User: The target is a DUF5069 domain-containing protein from Verrucomicrobiota.

Target sequence: MIPLISSGTAGPLGVLHLPRLWLKTLLSAVDQLPPGYKDIRVGFDFMVLEGLKIDPDAARSFIVNERPSYLGFEAWIKAQPGVDLTPANIAEVNAVVTTREKSDRARAEILATIGLPDDGTIKDSILLNALDDWHAVHAELTS

Starting binder: MRLPEDMTPEERERAEEAAQELFREEIRLIRAARRRGLNELADEGEEVANALEDIADLLAGGRPD

Predicted starting complex, target first:
Amino acid sequence: MIPLISSGTAGPLGVLHLPRLWLKTLLSAVDQLPPGYKDIRVGFDFMVLEGLKIDPDAARSFIVNERPSYLGFEAWIKAQPGVDLTPANIAEVNAVVTTREKSDRARAEILATIGLPDDGTIKDSILLNALDDWHAVHAELTS
Amino acid sequence: MRLPEDMTPEERERAEEAAQELFREEIRLIRAARRRGLNELADEGEEVANALEDIADLLAGGRPD
């Protein structure tokens, strides 16, 4: 199943990417995540959890073992010792998500897959991840 | 950045894990630098983190976040 939640989406906690992180990890826990998606210890998953001062292995274990709803996952985050949910820190974490660009190699590979030219107009990781997901969903539904 | 095609699956997995560990450490360093107002150092660190992520992706074949 393609994880069709954008990294630009936040839940009630206001943390971008957190819903996508939860969905990917839950899909992985039930063996329904397609191959090639980054592990919770790297990419945006790691950057967001590290920014909140959440241990990525603890977050994975919680989702795998408890299979929480999204709101159940947010409740678990709020309960973590040492978590930083101050408005200033959440704004900093969200800025990491909104400003991250893919490398030239990763961008070129995605744009080639989806059939767009690499002319420098699409570089942000949020949009490139979404375009890659939409391409995969369309291929799956029309094959 | 060329990876020897004679790497065993086990060697490739260990190299991927090492690149991912270095990526995680670089992200922590970038955050520490930004908290101290060292934004030029943090920007340089972002380039290093991107390179480490690319190495891990090439070893694993992973692409989407």

Expert: All structures and binding outcomes here are computed predictions, not measurements.

User: What happens with R to Y at position 24 and E to K at position 53 of the binder?

Expert: Predicted affinity falls sharply. In the starting design, binder R24 hydrogen-bonds to the backbone of target R41, and binder E53 forms salt bridges with target K38 and R100. The variant cannot be placed reliably. Those positive residues probably repel a lysine, though either substitution could be responsible.

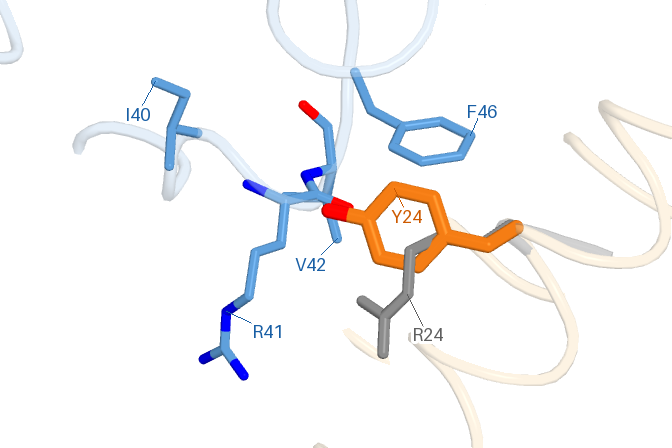
R to Y at position 24, overlaid on the earlier pose near target R41 and F46, with the old side chain gray, the new one orange and target residues blue. Here and below, any dashes link polar atoms that lie close in one sampled model; the description keeps to bonds found in a majority of the models.

User: What about F to W at position 23 and G to N at position 62?

Expert: This variant is predicted to bind more tightly and becomes the best design so far. Binder W23 covers target V42, G43, F46 and M47 as phenylalanine did, perhaps filling this hydrophobic patch better. Binder N62 rests against target G36 and K38, where glycine only grazed G36. Binder R35 also gains a salt bridge to target E92. Both substitutions carry forward.

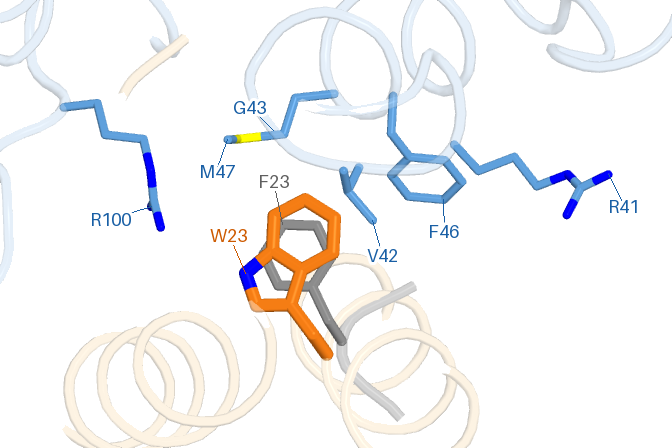
F to W at position 23, with target V42, G43, F46 and M47.

User: And I to Y at position 27 with N to V at position 62?

Expert: Predicted affinity drops steeply. Binder I27 lay against target F46 and M47, and binder N62 against target G36 and K38. Now the binder sits differently, and neither new residue keeps a stable contact. Tyrosine may be too bulky or polar there, but its effect is not isolated.

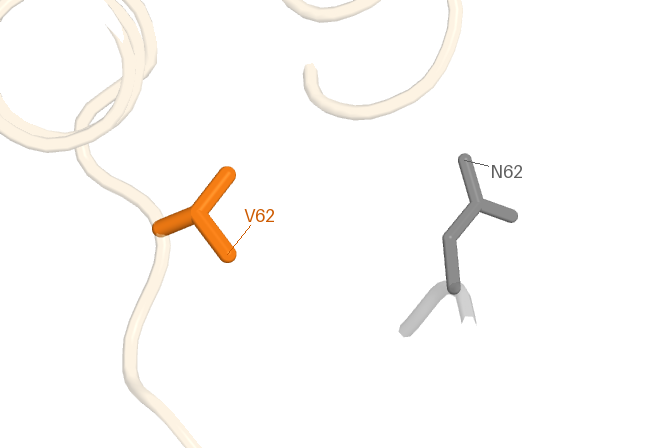
N to V at position 62, with the old binder overlaid on the new pose.

User: How do Q to S at position 20 and D to Y at position 65 fare?

Expert: The variant is predicted to bind much more weakly. Binder position 20 loses target V42. Binder D65 paired with target K38 and hydrogen-bonded to the F44 backbone, whereas the tyrosine, in a different pose, meets target M1, L26, L27, V30 and Q32. The aspartate may help anchor the tail.

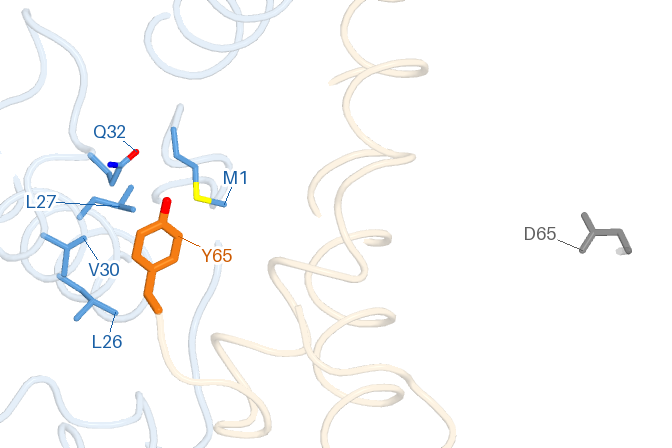
D to Y at position 65, with the old binder overlaid on the new pose near target M1, L26, L27, V30 and Q32.

User: What about E to Y at position 53 and R to Q at position 63?

Expert: Predicted affinity falls. Binder Y53 touches target K38 and G43 but cannot replace glutamate's salt bridges. Binder Q63 stays beside target G36, Y37 and K38, without arginine's bridge to target D132. The new contacts apparently do not make up for the lost charge pairs.

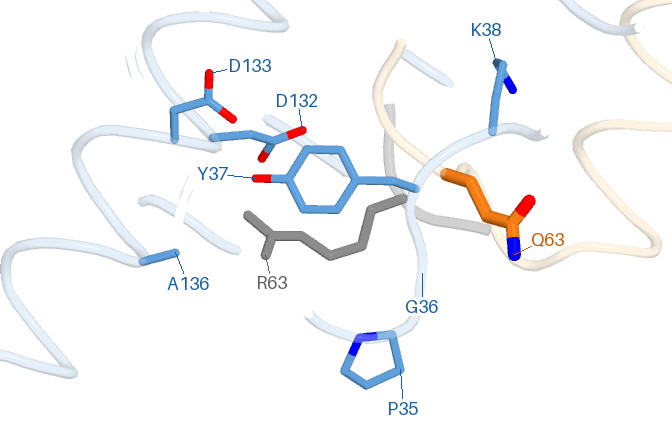
R to Q at position 63, with target G36, Y37, K38 and D132.

User: And R to Q at position 24 with R to M at position 63?

Expert: Much weaker binding is predicted. Binder R24 reached target F46 and the R41 backbone, while binder R63 paired with target D132. Neutral methionine cannot form that salt bridge, but with no reliable pose, the cause stays uncertain.

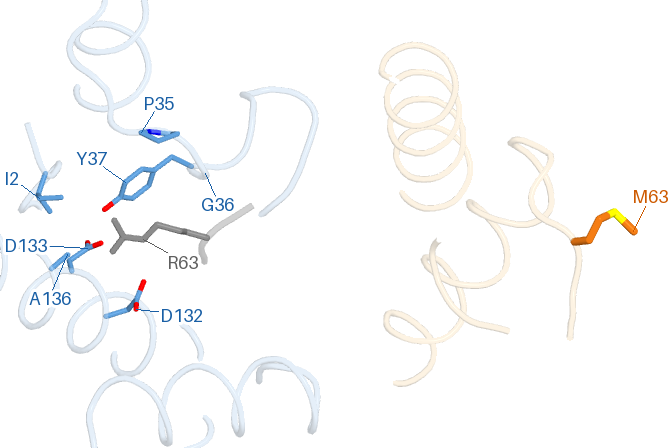
R to M at position 63, overlaid on the earlier pose near target G36, Y37 and D132.

User: What do E to D at position 53 and L to R at position 58 do?

Expert: They lower predicted affinity. Binder D53 keeps the bridges to target K38 and R100. Binder R58 lies against target R105 as leucine did, but now brings like charges together, a plausible penalty. Binder D65 also loses its bridge to target K38.

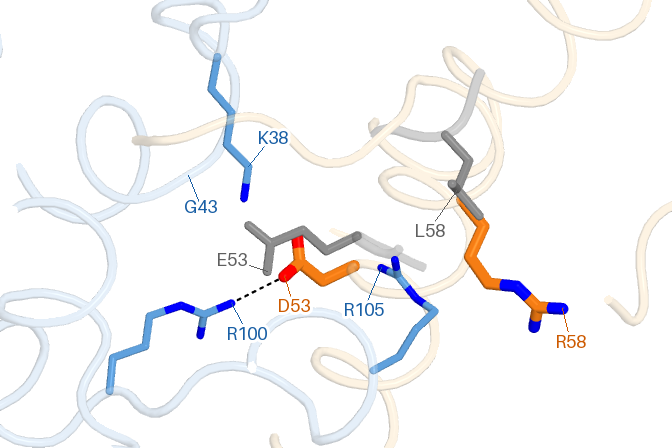
E to D at position 53 and L to R at position 58, with target K38, R100 and R105.

User: How about E to K at position 53 and N to I at position 62?

Expert: This variant is predicted to bind far more weakly. No dependable pose emerges, so whether binder I62 keeps asparagine's contacts with target G36 and K38 is unknown. Both variants with binder K53 behave this way, suggesting that target K38 and R100 disfavor a positive neighbor.

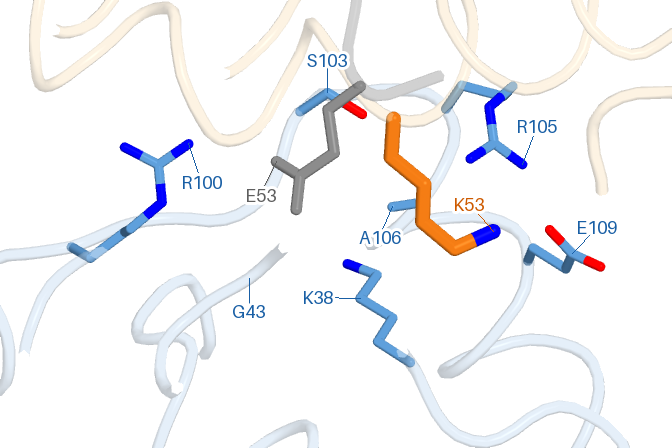
E to K at position 53, overlaid on the earlier pose near target K38 and R100.

User: What follows from N to Y at position 50 and D to H at position 65?

Expert: A large fall in predicted affinity. Binder N50 hydrogen-bonded to target R100, and binder D65 linked the tail to target R20, K38, F44 and N129. The binder now adopts another pose, with neither replacement holding a lasting contact. Losing either polar attachment could contribute.

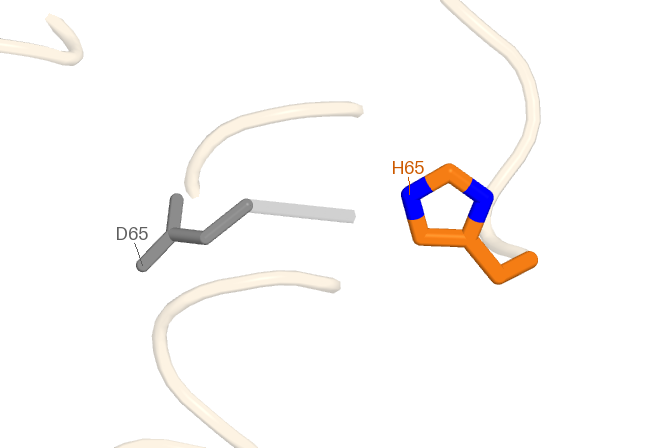
D to H at position 65, with the old binder overlaid on the new pose.

User: And Q to E at position 20 with N to D at position 62?

Expert: Predicted affinity is essentially unchanged, and neither substitution is kept. Binder E20 still touches target V42, and binder D62 still meets target G36 and K38. Binder D65 trades its bridge to target K38 for a hydrogen bond to N129. Acids shaped like the original amides seem tolerated here.

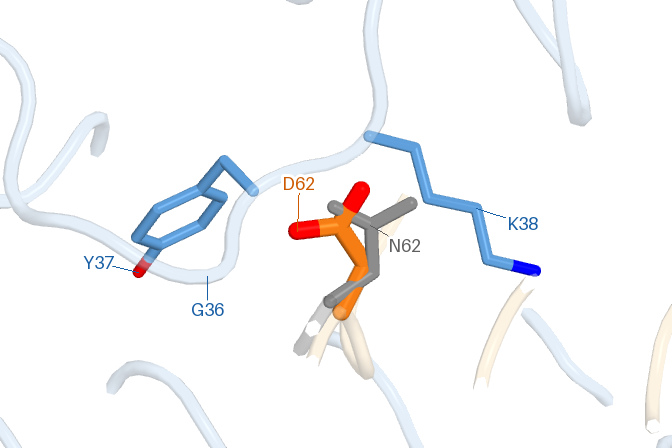
N to D at position 62, with target G36, Y37 and K38.

User: What about R to L at position 28 and R to G at position 31?

Expert: The variant is predicted to bind more weakly. Binder L28 still touches target E50 but loses the salt bridge, and binder G31 gives up arginine's hydrogen bond to the backbone of target M47. Glycine may also loosen the helix.

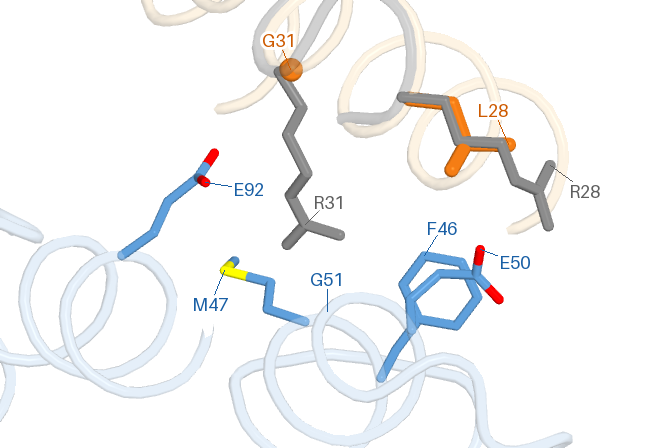
R to L at position 28 and R to G at position 31, with target M47, E50 and G51.

User: How do N to Q at position 50 and D to N at position 54 fare?

Expert: Predicted affinity declines. Binder N50 hydrogen-bonded to target R100, while binder D54 hydrogen-bonded to target S103 and paired with R105. Both replacements merely brush S103, suggesting that even small changes in length or charge matter here.

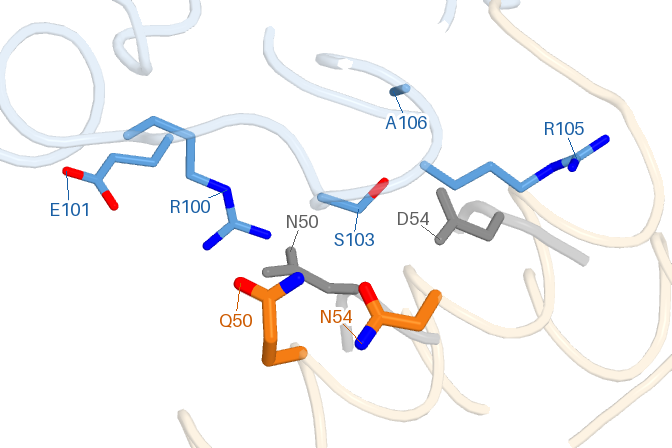
N to Q at position 50 and D to N at position 54, with target R100, S103 and R105.

User: And R to T at position 31 with E to N at position 53?

Expert: Binding is predicted to be far weaker. The pose shifts, and binder T31 lacks arginine's link to the backbone of target M47. Binder N53 hydrogen-bonds to target K38, probably a poor exchange for salt bridges with K38 and R100.

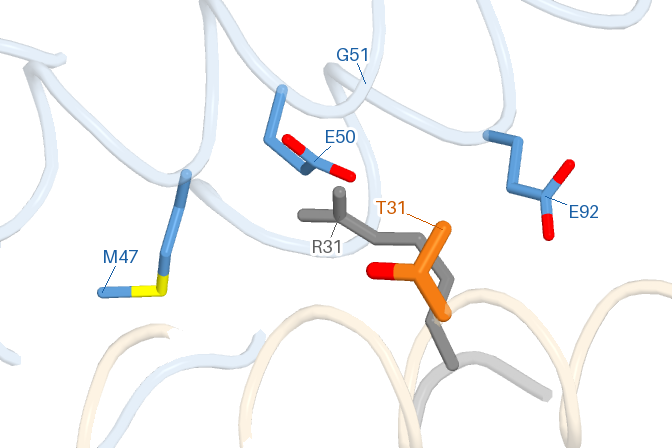
R to T at position 31, with target M47, E50, G51 and E92.

User: What happens with E to A at position 46 and D to R at position 65?

Expert: Predicted affinity falls a long way. Binder E46 paired with target R100, and binder D65 with target K38. The binder settles differently, and neither new residue engages consistently. Removing acids and adding arginine likely suits this positive surface poorly.

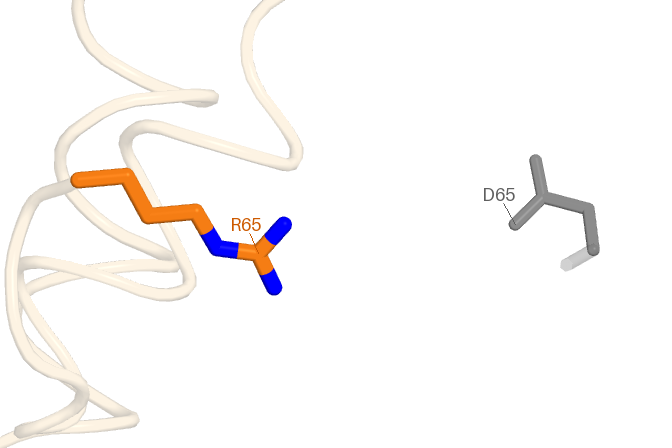
D to R at position 65, with the old binder overlaid on the new pose.

User: What about N to V at position 62 and P to Q at position 64?

Expert: Predicted affinity rises, making this the best design so far, with both substitutions kept. Binder V62 retains target G36 and K38 and adds Y37. Where proline leaned on target D132, binder Q64 hydrogen-bonds to target D132, D133 and the N129 backbone, and pairs backbone to backbone with G36 and K38. Unlike proline, glutamine offers a backbone NH and a polar side chain, which may explain the gain, although the substitutions are not separated. Binder R63 also gains a bridge to target E109. Valine's acceptance here suggests that binder Y27 was the earlier problem.

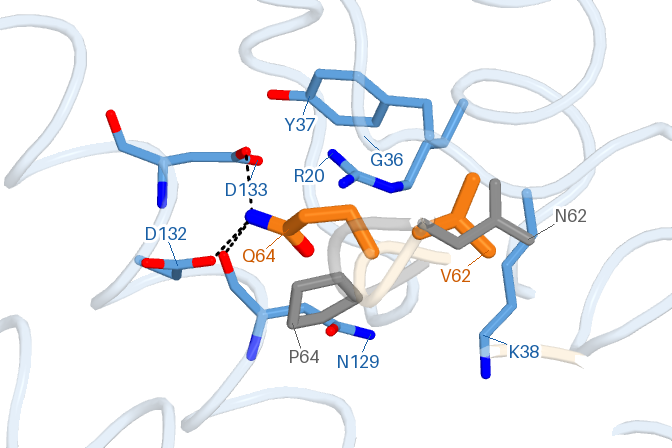
N to V at position 62 and P to Q at position 64, with target G36, Y37, K38, N129, D132 and D133.

User: And E to N at position 53 with D to S at position 57?

Expert: This variant is predicted to bind much more weakly. Both binder acids formed salt bridges with target K38, and E53 with target R100 too. Binder N53 manages only a hydrogen bond to K38, while binder S57 scarcely reaches target K38 and R105. Negative charge again appears important along this helix.

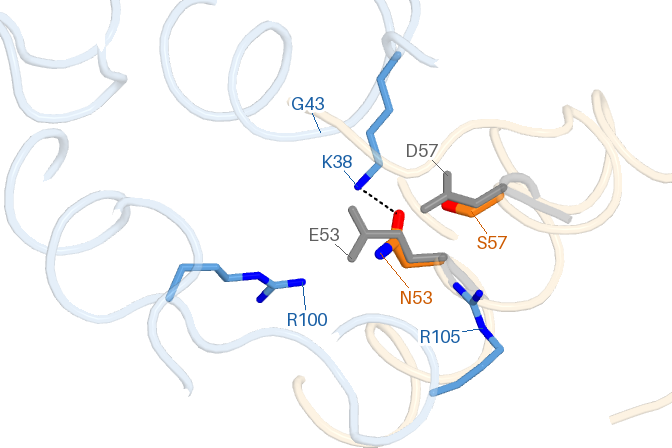
E to N at position 53 and D to S at position 57, with target K38, R100 and R105.

User: How about I to F at position 27 and V to G at position 62?

Expert: Predicted affinity falls. Binder F27 keeps target F46 and M47 and adds E50 and V96, but binder G62 loses target Y37 and K38 and only skims G36. A looser tail may outweigh the added contacts, or the ring itself may fit less well.

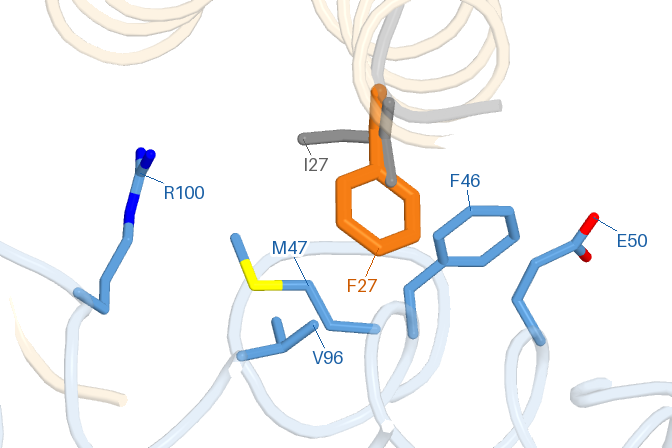
I to F at position 27, with target F46, M47, E50 and V96.

User: Which design is best overall, and what does this target want?

Expert: The best combines F to W at position 23, G to V at position 62 and P to Q at position 64. It is predicted to bind far more tightly than the start, with a confidently modelled interface.

Final binder: MRLPEDMTPEERERAEEAAQELWREEIRLIRAARRRGLNELADEGEEVANALEDIADLLAGVRQD

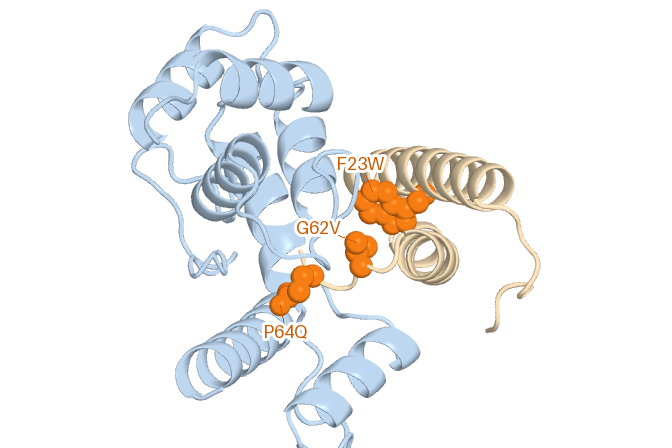
The final complex, with the target pale blue, the binder pale orange and side chains that differ from the start as orange spheres.

Because substitutions came in pairs, individual preferences are inferences. On the binder's first helix, the predictions favor hydrophobic W23 and I27 against target F46 and M47, with arginines at binder positions 24, 28 and 31 alongside. On the second helix, they favor acids at 46, 53, 54 and 57, plus N50, facing target K38, R100 and R105.

In the binder's tail, they favor a side chain such as valine at 62 against the target's G36 to K38 loop, arginine at 63 for target E109 and D132, glutamine at 64 for hydrogen bonds to target N129, D132 and D133, and aspartate at 65 for target K38 and K102.

The predictions argue against positive charge at binder positions 53, 58 or 65, neutral replacements for the interface acids and, less certainly, aromatic rings at 27.